Substitutions in a nanobody directed at a cyanobacterial Crp-type protein

The target was an HTH crp-type domain-containing protein from Cyanophyceae.

Target sequence: MNSTLAKLADNHLSVAIALPKVLHLVNHGAKVYSFKRYEYIPLRSDALWQIKTGIVRSLTWDEEGNQIILGLWSTGDIIGSLMSTLDPYQMQCLNDVEVEVLPSILWEQASSAIISHCHQTQHLLSISHCRTIEIKLKKFLIWLSEKFGKPCDRGILIDLKLTHQDIAETIGSTRVTMTRALNQLRIEGVISWKNHYLTLHSSFNN

Starting nanobody, numbered sequentially rather than by an antibody scheme: QVQLVESGGGLVQAEGSLRLSCLVSGDVSNILFIGWYRQAPGKQREFVARILPLDQLDYADSVRGRFTISKDNSKKTLYLQMGSLQPEDTAVYYCRLKADDDYWGQGTQVTVSS

The predicted pose of the binder on its target:
């Protein structure tokens, strides 16, 4: 028997209580599940998921069959159907994704990440309530650059392939309206597109 | 190219049952759902039931508990089992497959007499 287990048992961490100490000693951690682009992460009634790599979007649909994007999630974020009361609710992978199961016994330790989920959801909600499509789009692109951006020579490259339809569904607009608004930003010289990736030029922010 | 062909509509008495079928041909990627919609005379087309990825089932409140959606992948067929039918269920029923594009069948008439 490893003496490390005995030392942890002597620690008053048993007051943190319900958590099995064996979980702290398992070096290879929780099982990792892998998914491909456009695959869906299973719904679990007993656990959440933590994203290890990749990008996931959470979804619902209206009664007309229009997709409603509830959030965009990446490494470190916690997701799962237990984060929502919406029915239907789904999580779709936008690239190759690896996730770990986060069982309920570990939620207290993950409380800051769970709270972060709420903050991100409210921020996206605030963007969707902007009065004009121009304001919605600019705030959304800033948010994407903060969450998914990589510095480059011209500004910030958003490291996520998005269509005009994807953006429209996220901020509550139509593809036609979104295409017009994006083209206007391109004409103004504040964004560019290359190989399906968006770059925000240094002149965009402000 | 995707084609959807509905069948199984007809005339049925109130409280009766009917099963609709939708034969799906062709291939498509990025399927978001497959399901049933209906349109009564003079009304807008409305959602009835759909199957989402991971075989999640979604029903309109007006049919929940009375209708059952299912599929048979080997026969490439979507079904709608309609029970406890009422005159208000009288409509043309359409099969819909939503993917990158939006596909609709031609519809099948269901008429529920009192």
């Amino acid at each position: 028997m490893n003496s490390t287990l005995a030392k942890l048992a002597d620690n008053h961490l048993s007051v943190a209580i319900a958590l099995p100490k064996v979980l702290h000693l398992v070096n290879h951690g929780a099982k990792v599940y892998s998914f491909k682009r456009y695959e869906y992460i299973p719904l679990r009634s007993d656990a959440l998921w933590q994203i290890k790599t990749g990008i996931v979007r959470s979804l619902t649909w209206d009664e007309e069959g229009n997709q409603i994007i509830l959030g965009l999630w990446s490494t470190g974020d916690i997701i799962g159907s237990l984060m929502s009361t919406l029915d239907p609710y789904q999580m779709q992978c936008l690239n190759d994704v690896e996730v770990e199961v986060l069982p309920s016994i570990l939620w207290e330790q993950a409380s800051s990440a769970i709270i972060s989920h709420c903050h991100q959801t409210q921020h996206l909600l605030s963007i969707s309530h902007c009065r004009t499509i121009e304001i919605k789009l600019k705030k959304f692109l800033i948010w994407l650059s903060e969450k998914f951006g990589k510095p480059c020579d011209r500004g910030i490259l958003i490291d996520l392939k998005l269509t005009h339809q994807d953006i429209a569904e996220t901020i509550g607009s139509t593809r036609v309206t979104m295409t017009r608004a994006l083209n206007q930003l391109r004409i103004e010289g504040v964004i560019s597109w290359k190989n399906h990736y968006l770059t925000l030029h240094s002149s965009f922010n402000n | 190219q995707v084609q959807l062909v509905e069948s199984g509509g007809g005339l049925v008495q109130a409280e009766g049952s009917l099963r609709l079928s939708c034969l799906v041909s062709g291939d498509v990627s990025n399927i978001l759902f497959i399901g049933w919609y209906r349109q009564a005379p003079g009304k807008q087309r409305e959602f009835v039931a759909r199957i989402l990825p991971l075989d999640q089932l979604d029903y309109a409140d007006s049919v929940r508990g009375r209708f059952t959606i299912s599929k048979d992948n080997s026969k490439k067929t979507l079904y709608l089992q309609m029970g406890s039918l009422q005159p208000e269920d009288t409509a043309v029923y359409y099969c819909r497959l939503k993917a990158d594009d939006d596909y609709w069948g031609q519809g099948t008439q269901v008429t529920v007499s009192s």

All structures and binding changes described here were computed, not measured.

The first mutant, L52Y/L54D, had a predicted interface far worse than that of the starting template. In the binder's CDR2, Leu52 had rested against target Trp61 and Pro88, and Leu54 against target Tyr40 and Pro42. The mutant could not be placed reliably, perhaps because added bulk or charge disturbed these nonpolar contacts.

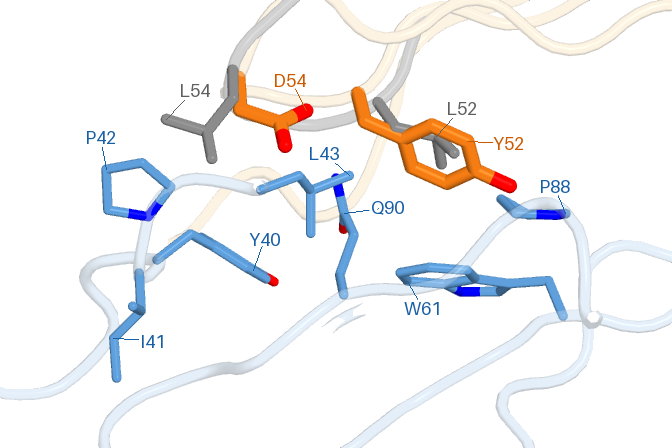
L52Y/L54D overlaid on the template pose, with old side chains gray, new ones orange and target residues, including Tyr40, Pro42, Trp61 and Pro88, blue. Dashes in these pictures mark polar contacts in a single prediction; the discussion ignores those that don't recur across predictions.

Predicted binding dropped sharply with P53I. Pro53 in CDR2 had lain against target Tyr40 and Gln90, its backbone hydrogen-bonded to the latter. Isoleucine gave no dependable pose, suggesting that the rigid proline ring shaped the loop for these contacts.

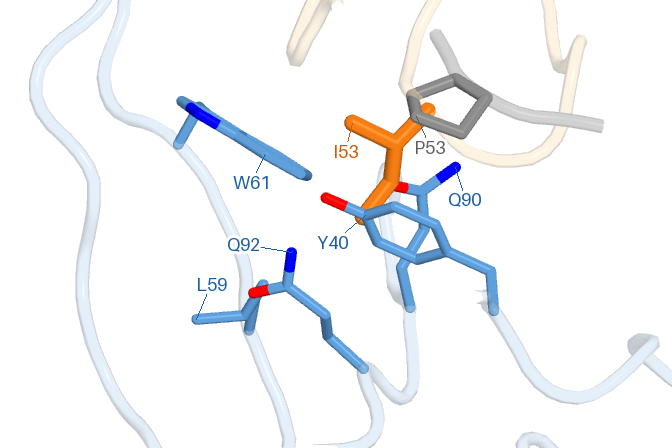
P53I overlaid on the template pose, near target Tyr40, Trp61 and Gln90.

R96E was likely a large setback. Arg96 in CDR3 had hydrogen-bonded to the backbone of target Glu64, whereas the mutant's placement was uncertain. Glutamate lacks arginine's donor groups and may have been repelled by this acidic target loop.

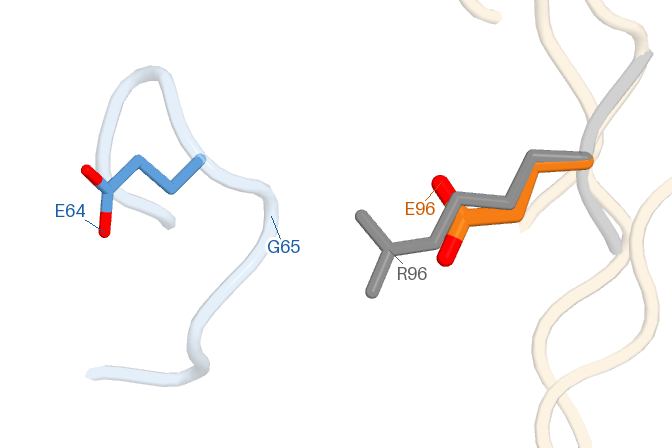
R96E overlaid on the template pose, near target Glu64 and Gly65.

F33M/L52N was predicted to weaken binding greatly. Phe33 in CDR1 had contacted target Trp61 and Gly65, sharing the tryptophan with binder Leu52. No convincing complex emerged, and either the lost ring or the polar asparagine could have been responsible.

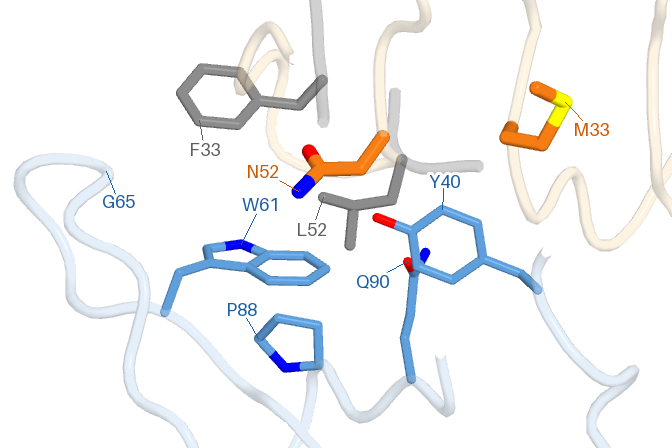
F33M/L52N beside target Trp61, Gly65 and Pro88.

The modelled interface of I31T/L52Y was far poorer than the template's. Ile31 in CDR1 had only grazed target Tyr40, so the absence of a reliable pose may have owed more to tyrosine at binder position 52, although neither substitution was tested alone.

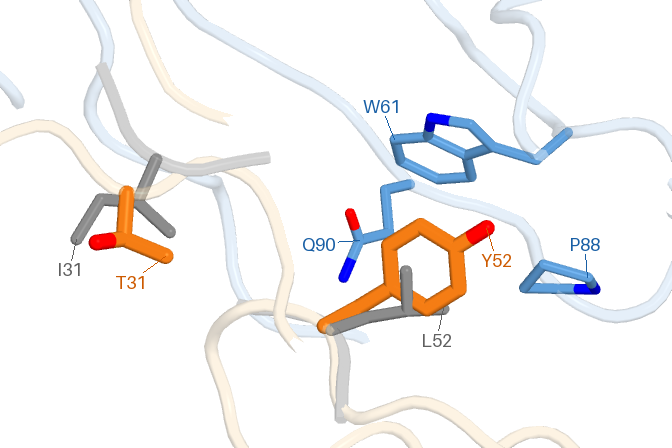
I31T/L52Y overlaid on the template pose, near target Trp61, Pro88 and Gln90.

With N30D/L52R, computed binding fell steeply. Asn30 in CDR1 had touched target Tyr38 and hydrogen-bonded to target Gln92. Aspartate removed an amide donor while arginine brought charge to the nonpolar site of binder Leu52, and either might explain why no clear pose remained.

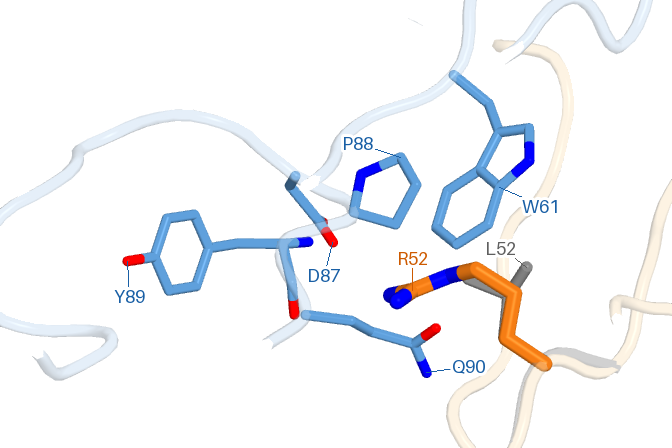
L52R overlaid on the template pose, near target Trp61, Asp87 and Pro88.

N30T/R96M was expected to be a major step backward. The substitutions replaced the binder's hydrogen-bond partners for target Gln92 and Glu64, and the resulting complex was too uncertain to show which mattered.

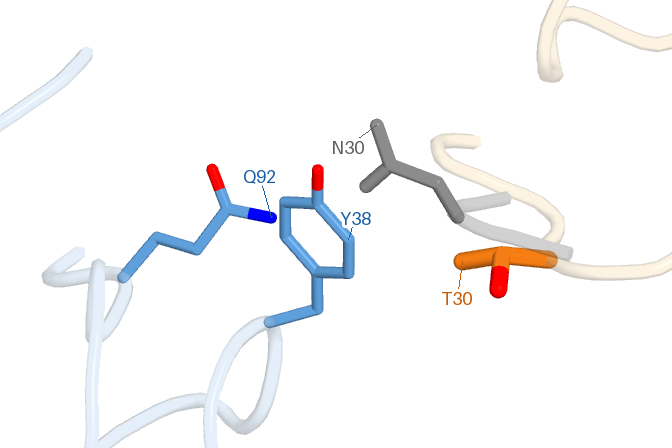
N30T overlaid on the template pose, near target Tyr38 and Gln92.

L32E was predicted to strengthen binding greatly and became the new template. Leu32 in CDR1 had simply leaned on target Trp61, whereas Glu32 hydrogen-bonded to it and reached target Gln67. A carboxylate suits the indole NH of tryptophan, which plausibly contributed. The pose also shifted: binder Arg50 gained a bond to the target Trp61 backbone, and binder Pro53 and Gln56 met target Trp61 and Pro88, respectively. Binder Asn30 lost both its contacts, and Pro53 its packing against target Gln90.

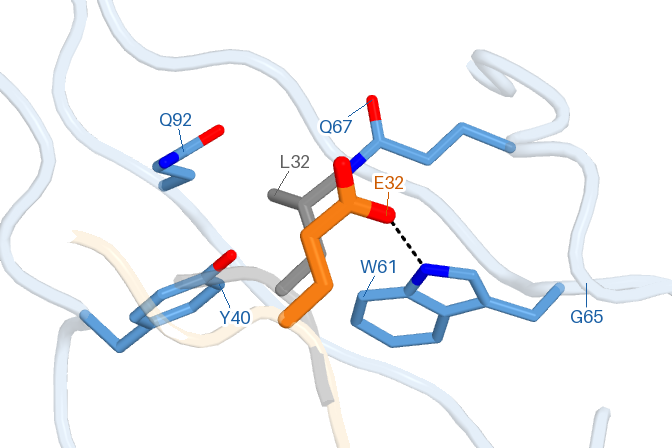
L32E beside target Trp61, Gly65 and Gln67.

F33V/L54F gave a predicted interface far inferior to that of this template. Valine shortened the CDR1 side chain covering target Trp61 and Gly65, while phenylalanine enlarged the CDR2 side chain beside target Tyr40. Without a trustworthy pose, a gap at one site could not be distinguished from crowding at the other.

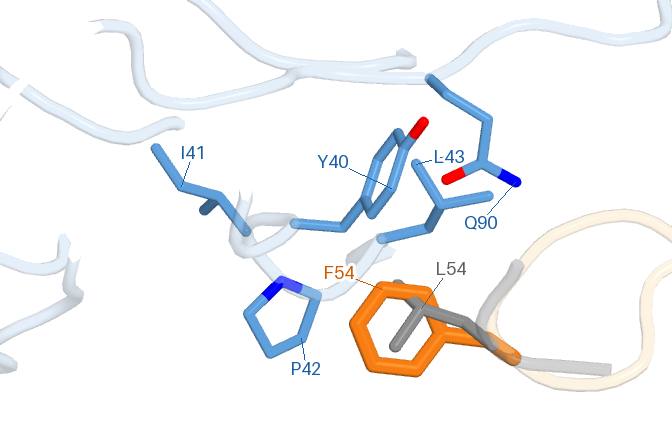
L54F beside target Tyr40, Pro42 and Gln90.

Modelled binding declined sharply with D58W. Asp58 in CDR2 had touched only target Pro88, and tryptophan additionally reached target Asp62 and Glu63. Binder Arg50 traded its backbone bond with target Trp61 for one with Glu63. The large ring may have displaced this arginine, but the contacts did not clearly explain so large a loss.

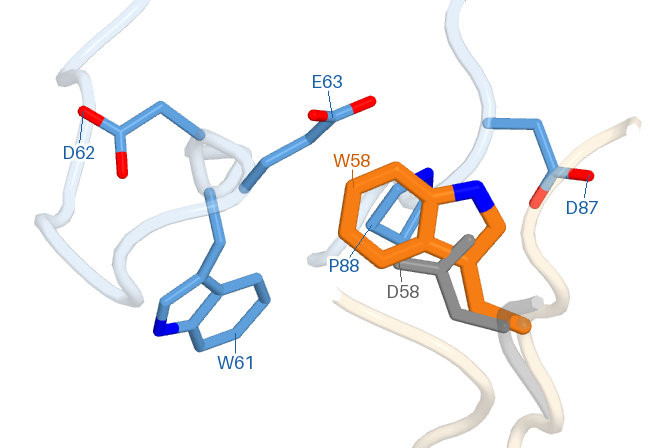
D58W beside target Asp62, Glu63 and Pro88.

F33L was a predicted setback. Binder Leu33 kept the contact with target Gly65 but lost that with Trp61, which probably favored an aromatic partner. New contacts from binder Glu32, packing against target Trp61 and a hydrogen bond to Gln67, did not compensate.

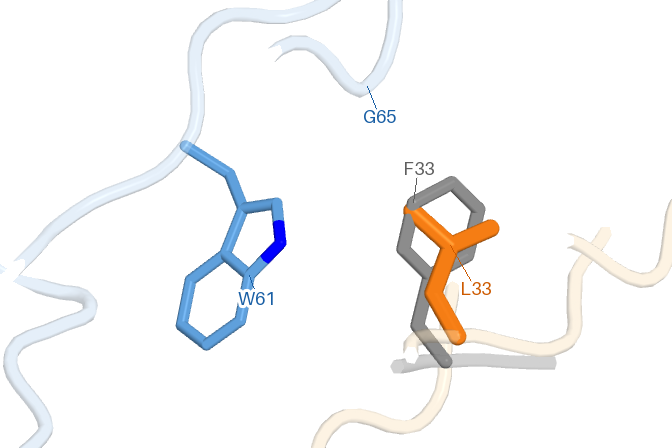
F33L beside target Trp61 and Gly65.

The calculations indicated much weaker binding for R96L. Leucine made no persistent target contact, and the CDR3 bond to the backbone of target Glu64 disappeared. Since even a neutral replacement was costly, arginine's hydrogen bond or positive charge appeared valuable in itself.

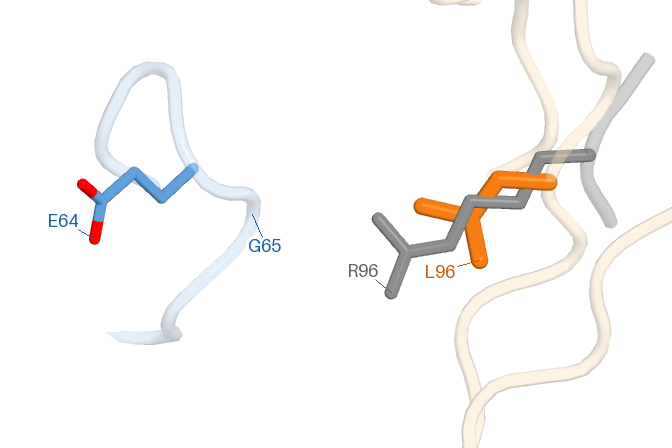
R96L beside target Glu64 and Gly65.

The computed interface of D58L/K98S was far worse than the template's. Binder Asp58 had adjoined target Pro88, and Lys98 in CDR3 had hydrogen-bonded to the backbone of target Gly65. The mutant had no settled placement. Serine may have been too short for that bond, though its effect was not isolated.

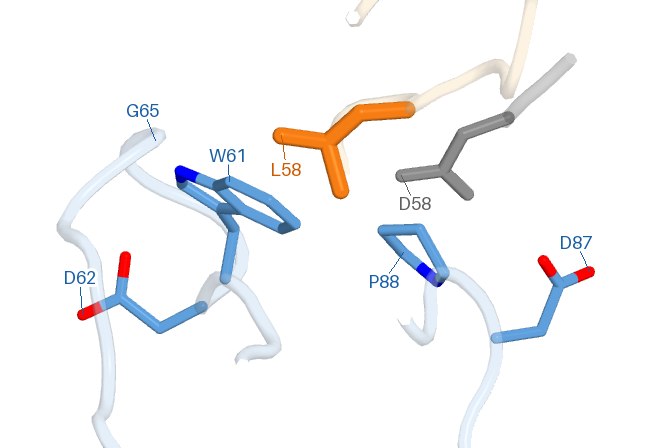
D58L beside target Asp62, Asp87 and Pro88.

Given Q56L, predicted binding fell greatly. Gln56 in CDR2 had hydrogen-bonded to target Asp87 and Gln90 while resting on Pro88. Leucine retained only the proline contact and the pose moved, suggesting that the amide helped anchor the loop.

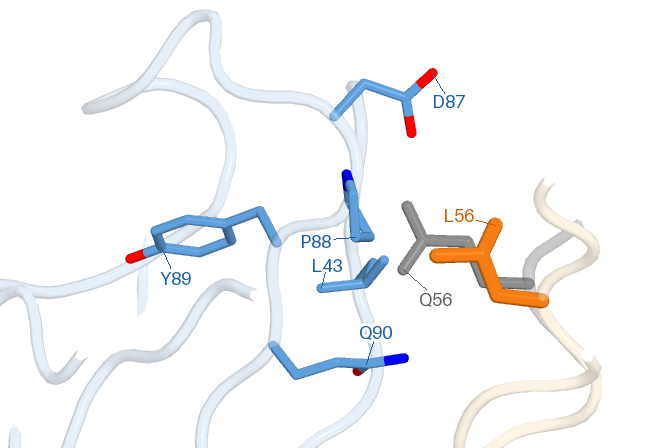
Q56L beside target Asp87, Pro88 and Gln90.

L52V/L54Q was a predicted improvement and was carried into the template alongside L32E. Binder Val52 preserved the contacts with target Trp61 and Pro88. Binder Gln54 stayed against target Tyr40 and added hydrogen bonds to Gln90 and the Ile41 backbone. Elsewhere, binder Arg50 settled against target Trp61, and binder Gln56 bonded to the target Tyr89 backbone. Glutamine plausibly satisfied polar groups that leucine could not, but the gain belonged to the pair.

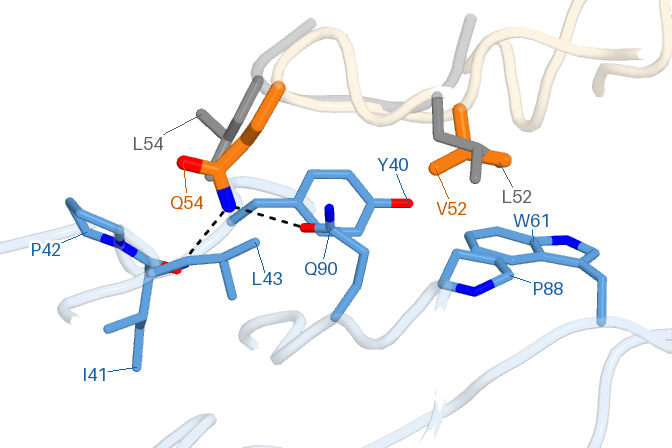
L52V/L54Q beside target Tyr40, Ile41, Trp61, Pro88 and Gln90.

P53S/R96F was predicted to weaken binding severely. It removed both the CDR2 proline lying against target Tyr40 and Trp61 and the CDR3 arginine bonded to target Glu64. No credible pose remained, consistent with the earlier losses at each position.

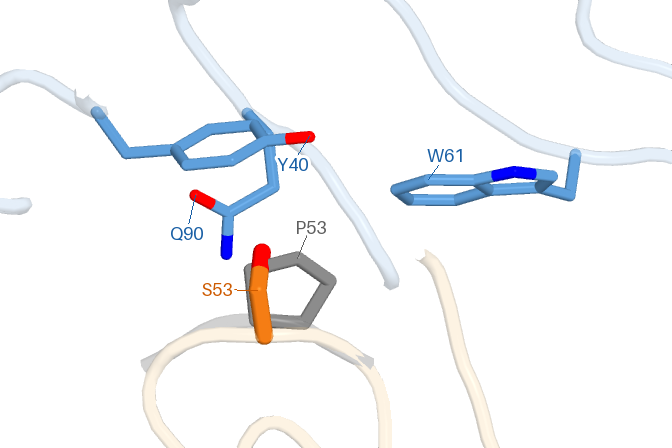
P53S overlaid on the template pose, near target Tyr40, Trp61 and Gln90.

V52Y/Q54T had a poorer modelled interface than the template. Binder Tyr52 kept valine's contacts and added target Gln90, so tyrosine could be accommodated in this background. The shorter binder Thr54 held target Tyr40 and Gln90 but lost the Ile41 bond. Binder Arg50 and Pro53 also left target Trp61, and these losses may have outweighed gains such as the restored contacts of binder Asn30.

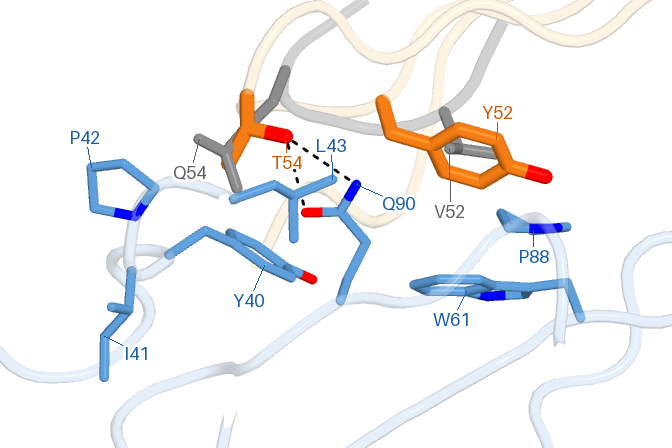
V52Y/Q54T beside target Tyr40, Ile41, Trp61 and Gln90.

The best design overall therefore carried L32E/L52V/L54Q. Its interface was confidently modelled, and it was predicted to bind far better than the starting nanobody.

Final sequence: QVQLVESGGGLVQAEGSLRLSCLVSGDVSNIEFIGWYRQAPGKQREFVARIVPQDQLDYADSVRGRFTISKDNSKKTLYLQMGSLQPEDTAVYYCRLKADDDYWGQGTQVTVSS

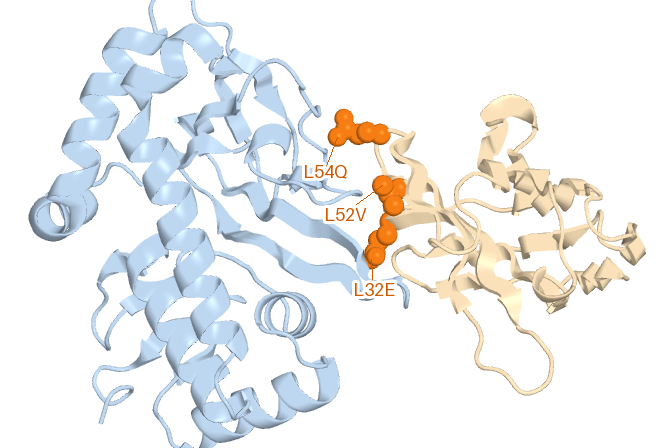
The final complex, with the target pale blue, the binder pale orange and the substituted side chains as orange spheres.

Taken together, the predictions favored a binder that surrounded target Trp61, with a hydrogen-bond acceptor at position 32, an aromatic ring at 33 and a compact nonpolar side chain at 52, supported by Arg50, which was never varied. Against target Tyr40, Ile41 and Pro88 to Gln90, they favored proline at binder position 53 and glutamines at 54 and 56. Along the backbone of target Glu64 and Gly65, they favored long, positive hydrogen-bond donors, namely binder Arg96 and, less certainly, Lys98. They argued against replacing binder Pro53 or Arg96, putting leucine at 33 or 56, or putting tryptophan at 58. Bulky or polar residues at 52 were also disfavored, although these were only ever tested in pairs.